# Side-chain changes in a minibinder against deoxyguanosinetriphosphate triphosphohydrolase

The target is deoxyguanosinetriphosphate triphosphohydrolase from Bacillus pseudomycoides.

Target sequence: MLLEQPLPALCADRIDYTIRDLYTYGMISKQEVLTFLNQLIVHEKQICLSTLEAAEWFTTVYYKETIDFFLHPLGSYSYHVLTKVLQLALEKHVIHTEDFLCDDEAVLQKLKCCRDEEITSVLATLHPNVIVEENNQEYDICYSGGKERLIDPHVYMNGKIYKASRLSEHVRLCNQNIYLKIKKA

Starting binder sequence: RYYLFPVLLVFVYIDQGDYEKARSFARRFLEHYEKNGDEEAIEFFRSSFRRQFKKHYGNDDYFFFLFS

All structures and effects on binding described here come from computation rather than experiment.

## Trial 1: Leu8 to Lys, Gln16 to Arg

Changing Leu8 to Lys and Gln16 to Arg in the binder's first helix weakens predicted binding. Leu8 lies against target Tyr79, Leu82 and Leu86, while Gln16 only grazes target Gln87. The variant cannot be placed reliably on the target. A charged lysine probably suits this largely nonpolar patch poorly, although the two changes are not separated. The starting design remains the parent, the best design so far and the basis for the next trial.

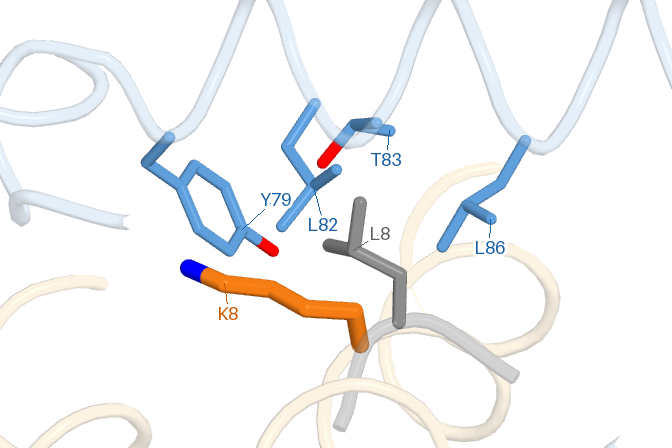
Binder Leu8 to Lys beside target Tyr79, Leu82, Thr83 and Leu86, with the old side chain gray, the new one orange and target residues blue. Each close-up shows one of several predicted models, with close polar atoms joined by dashes; the discussion ignores those that don't recur across predictions.

## Trial 2: Tyr2 to His, Phe5 to Trp, Phe63 to Leu

With Tyr2 to His, Phe5 to Trp and Phe63 to Leu, predicted binding is about the same. Binder Phe5 occupies a pocket lined by target Leu74, Leu82, Leu86, Phe100, Asp104, Val107 and Leu108. Trp5 keeps most of these neighbors, trades Leu74 for Leu111 and adds a hydrogen bond to the Asp104 backbone, suggesting room for a larger ring.

His2 loses packing against target His72 and Asp104, and binder position 63 stays outside the interface. The binder also shifts, breaking the salt bridge from its Arg28 to target Glu98. Gains and losses may cancel, and the parent is kept.

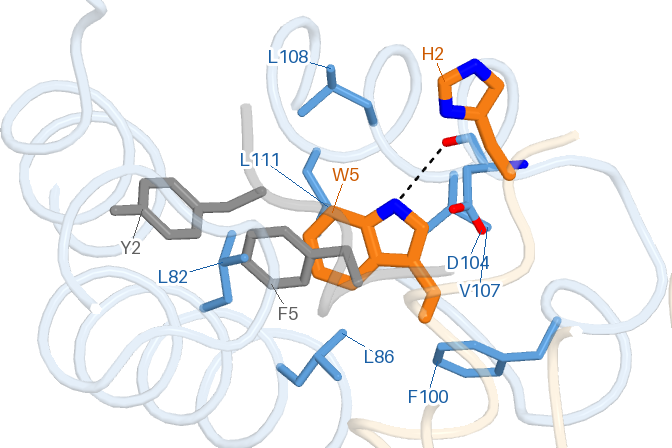
Binder Phe5 to Trp and Tyr2 to His, with target Leu82, Leu86, Phe100, Asp104, Val107, Leu108 and Leu111.

## Trial 3: Leu4 to Tyr, Tyr33 to Met, Glu43 to Arg

Leu4 to Tyr, Tyr33 to Met and Glu43 to Arg together strengthen predicted binding. Tyr4 preserves the backbone hydrogen bond to target Asp104 but gives up the leucine's contact with target Leu74. Binder residue 33 still only brushes target Leu101, and residue 43 has no lasting contact in either form. The binder moves, bringing its Arg50 against target Tyr17. These contacts do not clearly explain the gain. The variant becomes the parent.

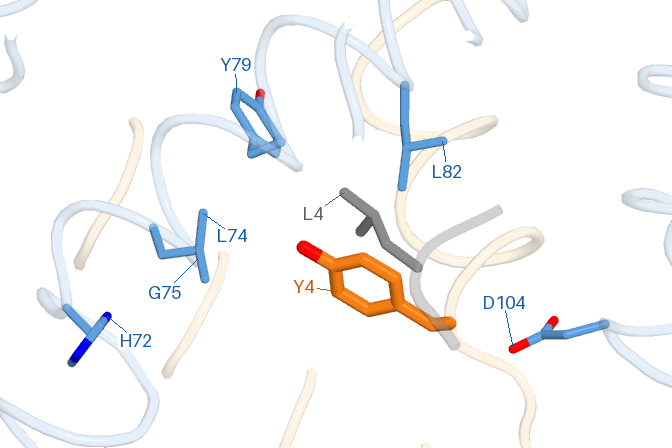
Binder Leu4 to Tyr among target His72, Leu74, Gly75, Tyr79, Leu82 and Asp104.

## Trial 4: Leu8 to Ser, Phe29 to Ile

After Leu8 to Ser and Phe29 to Ile, predicted binding is far weaker. In the parent, Leu8 covers target Tyr79, Leu82 and Leu86, and Phe29, in the second helix, meets target Leu101. The variant has no dependable binding arrangement. Serine is probably too small and polar for the leucine's site. This agrees with trial 1, though neither trial alters position 8 alone. Both changes are dropped.

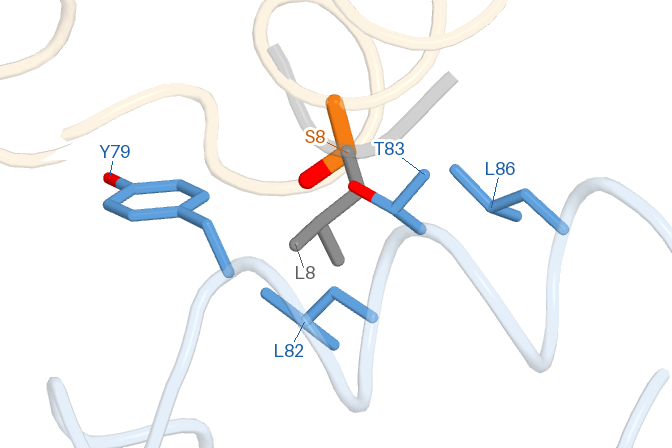
Binder Leu8 to Ser facing target Tyr79, Leu82, Thr83 and Leu86.

## Trial 5: Tyr2 to Leu, Val12 to Ile

Changing Tyr2 to Leu and Val12 to Ile gives stronger predicted binding. Leu2, in the binder's opening loop, retains the backbone hydrogen bond with target Asp104 and adds packing against target His72. Ile12 meets target Thr83 and Gln87 as valine does, and its extra carbon may fill that space more closely. In the adjusted pose, binder Tyr4 reaches target Leu82, while binder Arg50 leaves target Tyr17. Both changes carry forward.

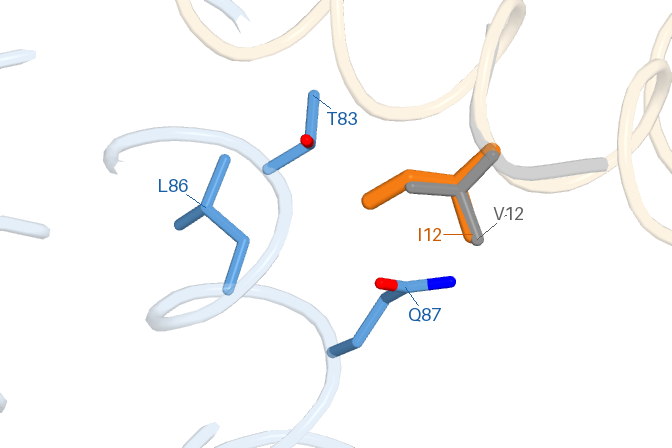
Binder Val12 to Ile near target Thr83, Leu86 and Gln87, with the old binder superimposed on the new pose.

## Trial 6: Arg1 to Ser, Phe11 to Met, Ser24 to Ala, Glu34 to Arg

This trial combines Arg1 to Ser, Phe11 to Met, Ser24 to Ala and Glu34 to Arg, and predicted binding is stronger. Ser1 stays against target Asp103 and gains a hydrogen bond to it, a natural pairing for a small polar residue and a carboxylate. Met11 takes over the phenylalanine's contact with target Tyr79. Binder positions 24 and 34 have no persistent target partner, though alanine may stabilize the second helix. No single change can be credited, and all four enter the parent.

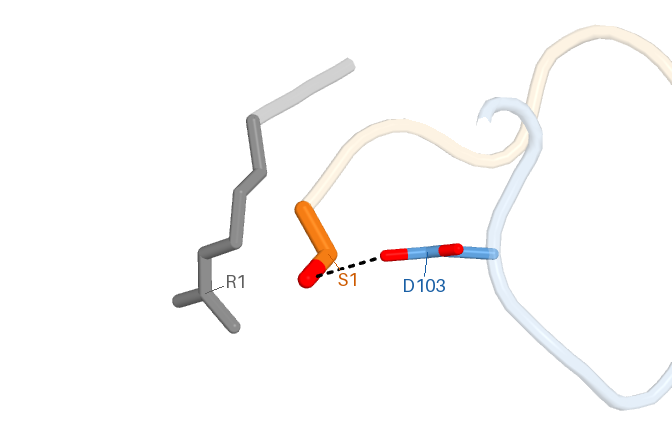
Binder Arg1 to Ser beside target Asp103.

## Trial 7: Met11 to Gln, Phe25 to Leu, His32 to Ile

Met11 to Gln, Phe25 to Leu and His32 to Ile make predicted binding much weaker. The parent sets Met11 against target Tyr79, Phe25 against target Phe100 and Leu101, and His32 against that same leucine. No reliable complex emerges for the variant. Removing rings from the second helix while making position 11 polar may undermine both patches at once. The parent stands.

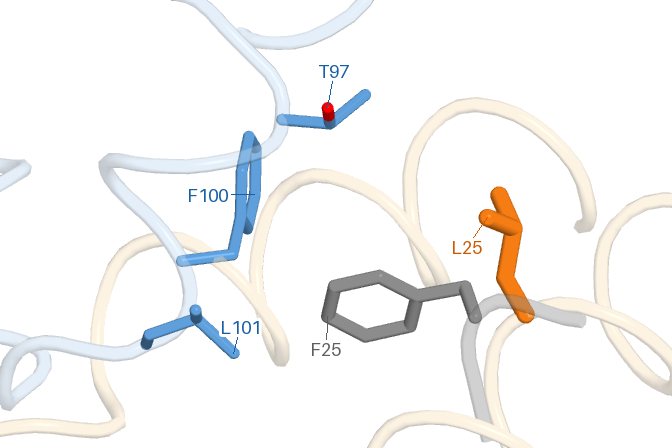
Binder Phe25 to Leu near target Thr97, Phe100 and Leu101, with the variant superimposed on the parent's pose.

## Trial 8: Arg46 to Lys, Lys54 to Arg

Changing Arg46 to Lys and Lys54 to Arg in the third helix leaves predicted binding essentially unchanged. Unlike Arg46, Lys46 contacts target Tyr25, partly through a backbone hydrogen bond. Where Lys54 only skims target Tyr17, Arg54 packs against it, hydrogen bonds to it and forms a salt bridge with target Asp21. Binder Ser1, however, loses its hydrogen bond to target Asp103. The new polar contacts may barely repay that loss and the cost of displacing water. The parent is retained.

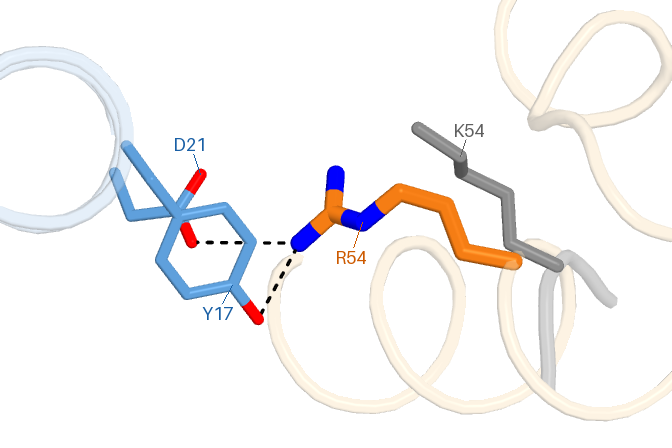
Binder Lys54 to Arg with target Tyr17 and Asp21.

## Trial 9: Leu9 to Trp, Ile12 to Met, Tyr13 to Leu

With Leu9 to Trp, Ile12 to Met and Tyr13 to Leu, predicted binding roughly matches the parent's. Trp9 extends the leucine's contact with target Phe100 to Leu90 and Thr97, and Met12 adds target Leu86 to Thr83 and Gln87. Leu13 loses the tyrosine's faint contact with target Thr97. This face of the first helix seems to accept other hydrophobic shapes without a net benefit. The changes are not kept.

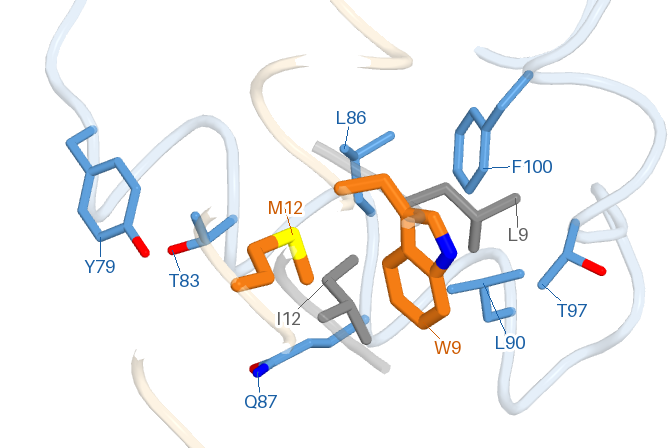
Binder Ile12 to Met and Leu9 to Trp, with target Tyr79, Thr83, Leu86, Gln87, Leu90, Thr97 and Phe100.

## Trial 10: Phe25 to Glu, Phe44 to Leu

Phe25 to Glu and Phe44 to Leu yield weaker predicted binding. Glu25 abandons the ring's packing against target Phe100 and Leu101 and scarcely reaches Thr97, while Leu44 loses target Tyr25. The binder shifts, and its Ser1 and Leu2 lose their hydrogen bonds to target Asp103 and Asp104. A carboxylate is probably a poor partner for nonpolar side chains, but either missing ring could matter. The variant is set aside.

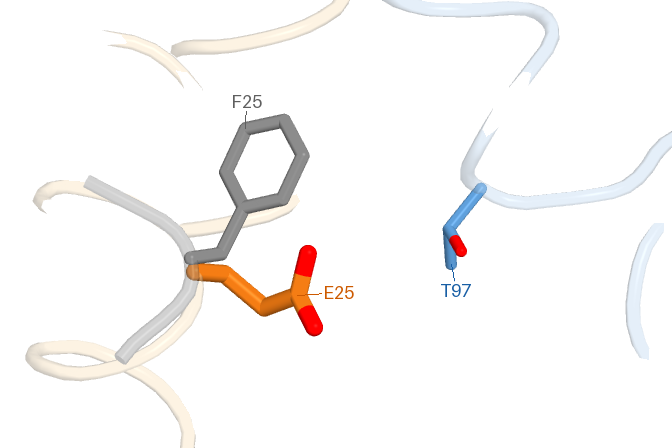
Binder Phe25 to Glu near target Thr97, with the old binder superimposed on the new pose.

## Trial 11: Tyr4 to Leu, Phe5 to Asn, Ser47 to Asp

Following Tyr4 to Leu, Phe5 to Asn and Ser47 to Asp, predicted binding is far weaker. Asn5 makes an additional hydrogen bond to target Asp104 but no longer reaches Leu86, Phe100 or Leu108. Since the Trp5 variant holds level in trial 2, an underfilled hydrophobic pocket is a plausible cause.

The other changes may contribute: binder residue 4 moves from target Leu74 and Gly75 to Tyr79, and residue 47 leaves target Tyr25. The shifted binder gains a salt bridge from its Arg50 to target Asp21 but loses the hydrogen bonds of its Ser1 and Leu2. The parent is kept.

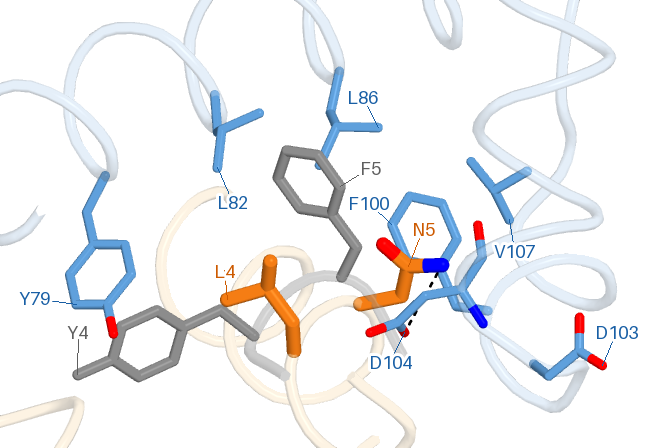
Binder Phe5 to Asn and Tyr4 to Leu, with target Tyr79, Leu82, Leu86, Phe100, Asp103, Asp104 and Val107.

## Trial 12: Arg28 to Gly, His32 to Gln, Arg43 to His

Arg28 to Gly, His32 to Gln and Arg43 to His have little effect on predicted binding. Gly28 loses only glancing contacts, and residue 43 exchanges a light touch on target Gly26 for similar ones on Thr24 and Tyr25. Binder residues 32 and 25 both come away from target Leu101. Meanwhile, binder Arg51, Gln52 and Lys54 settle against target Glu65, Tyr79 and Tyr62, respectively, which may compensate. His32 thus appears replaceable in this setting, but the parent stays as it is.

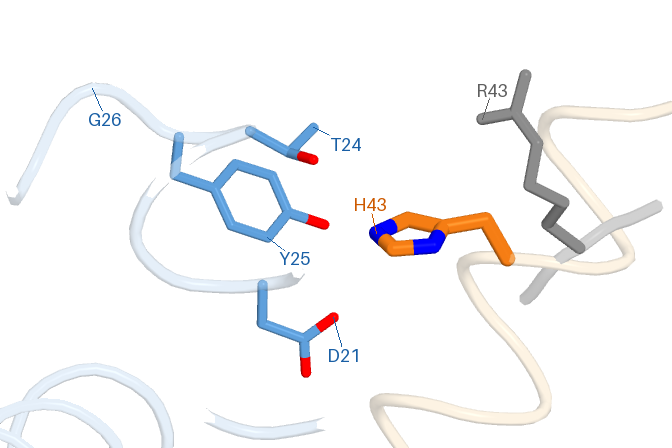
Binder Arg43 to His near target Asp21, Thr24, Tyr25 and Gly26.

## Trial 13: Phe44 to Met, Arg51 to Lys

Changing Phe44 to Met and Arg51 to Lys weakens predicted binding. In the parent, Arg51 forms salt bridges with target Asp21 and Glu65, hydrogen bonds to Tyr25 and lies against Tyr25, Phe69 and Phe70. Lys51 merely rests on target Asp21, suggesting that charge alone does not replace arginine's broad, flat guanidinium group. Met44 also loses target Tyr25, as Leu44 does in trial 10, so the missing ring is another possible cause. Neither change is adopted.

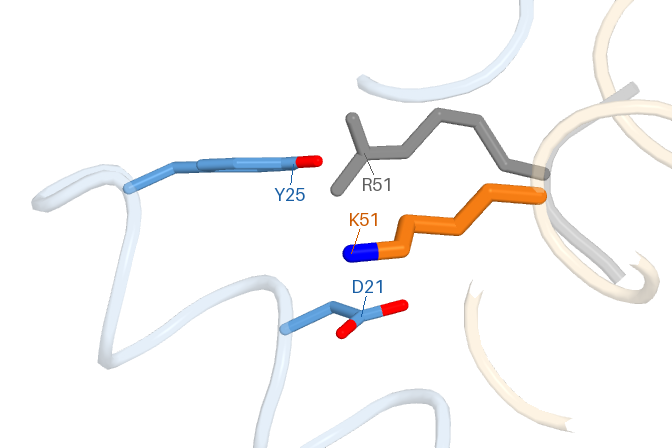
Binder Arg51 to Lys near target Asp21 and Tyr25, with the old binder superimposed on the new pose.

## Trial 14: Asp38 to Asn, Arg46 to Lys, Lys54 to Arg

When Asp38 to Asn accompanies Arg46 to Lys and Lys54 to Arg, predicted binding is stronger. None of the new side chains holds a stable target contact. Elsewhere, binder Gln52 gains target Tyr79 and binder Arg51 loses target Phe70. The variant differs from that of trial 8 only at position 38, so removing this loop charge appears to help in this background, although the contacts do not show why. All three changes pass into the parent.

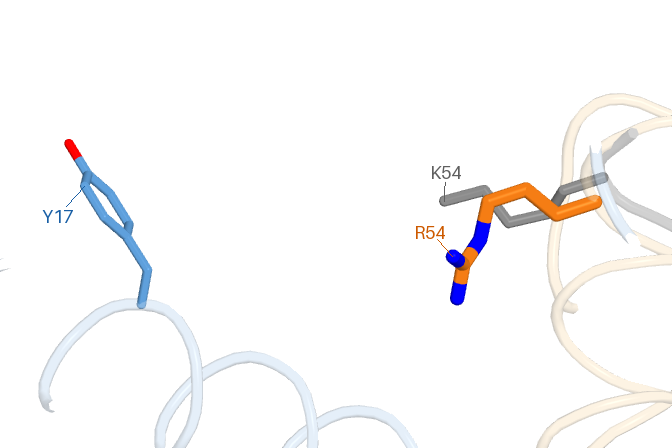
Binder Lys54 to Arg with target Tyr17.

## Trial 15: Ser47 to Thr, Phe53 to Leu

Ser47 to Thr and Phe53 to Leu leave predicted binding about level. The binder shifts, and Thr47 lacks the serine's contact with target Tyr25, which suggests that this contact contributes little. Binder position 53 does not engage the target with either side chain. The parent is unchanged.

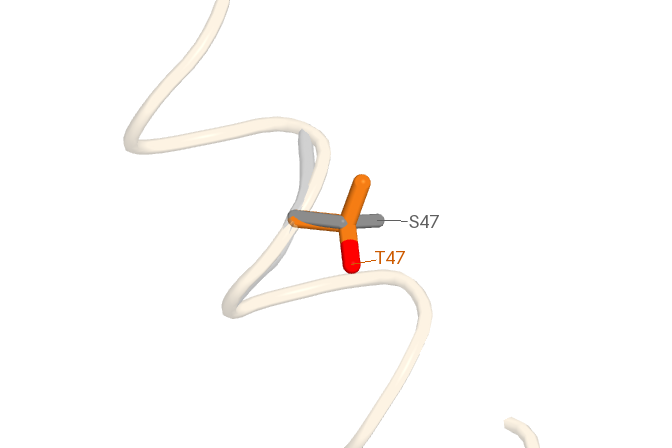
Binder Ser47 to Thr, with the old binder superimposed on the new pose and no target residue near enough to draw.

## Trial 16: Leu2 to Arg, Glu40 to Gln

With Leu2 to Arg and Glu40 to Gln, predicted binding is much the same. Arg2 keeps the hydrogen bond with target Asp104, as expected for a bond between backbones. Gln40 gives up the salt bridge to target Lys64 and only brushes Thr24 and Tyr25, so that charge pair seems dispensable here. Neither change is retained.

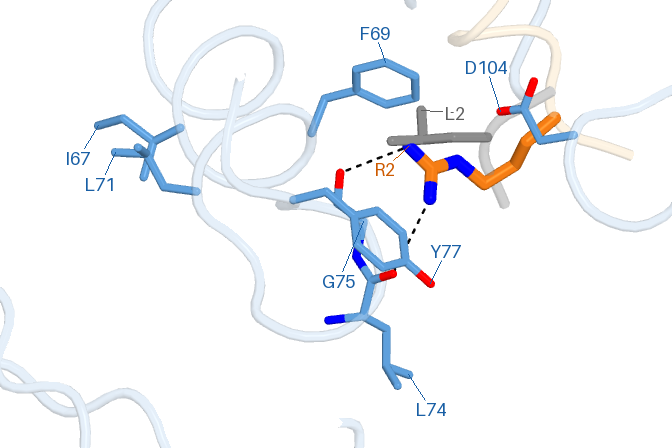
Binder Leu2 to Arg with target Ile67, Phe69, Leu71, Leu74, Gly75, Tyr77 and Asp104.

## The resulting design

The best design is that of trial 14, which also carries the changes of trials 3, 5 and 6. Its predicted binding is far stronger than the starting design's, and its interface is modelled with confidence.

Final binder sequence: SLYYFPVLLVMIYIDQGDYEKARAFARRFLEHMRKNGNEEAIRFFKSSFRRQFRKHYGNDDYFFFLFS

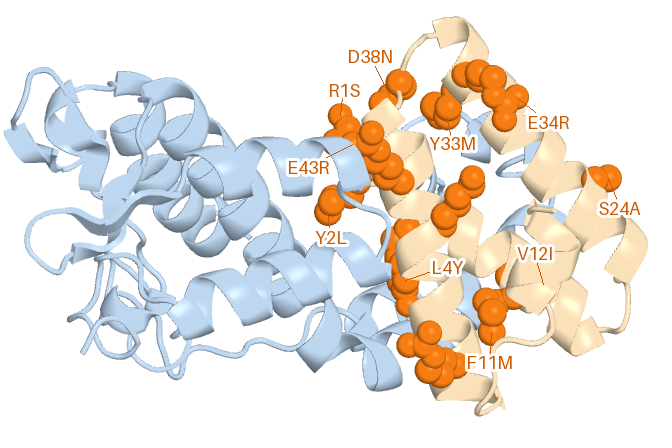
The final complex, with the target pale blue, the binder pale orange and side chains that differ from the start as orange spheres.

## What the predictions favor

Because the changes come in groups, preferences at single positions are inferences. The predictions chiefly favor a hydrophobic face on the binder's first helix: a large aromatic residue at position 5 in the pocket of target Leu86, Phe100, Val107 and Leu108, and leucine at position 8 against target Tyr79, Leu82 and Leu86. Binder positions 9, 11 and 12 accept more than one nonpolar shape. Nearby, the backbone of binder residues 2, 4 and 5 hydrogen bonds to target Asp104, with varied side chains tolerated at position 2, and Ser1 pairs with target Asp103.

On the second helix, the favored designs keep Phe25 and Phe29 over the patch formed by target Phe100 and Leu101. On the third, they keep Arg51 against target Tyr25, along with Phe44, although the latter is not a steady contact in the final complex.

The changes to avoid are small polar or charged residues at binder positions 5, 8 and 25, loss of the rings at 25, 29 and 44, and lysine at 51, all of which occur in variants with weaker predicted binding. Added hydrogen bonds and salt bridges bring no dependable gain in these predictions and do not make up for lost hydrophobic packing.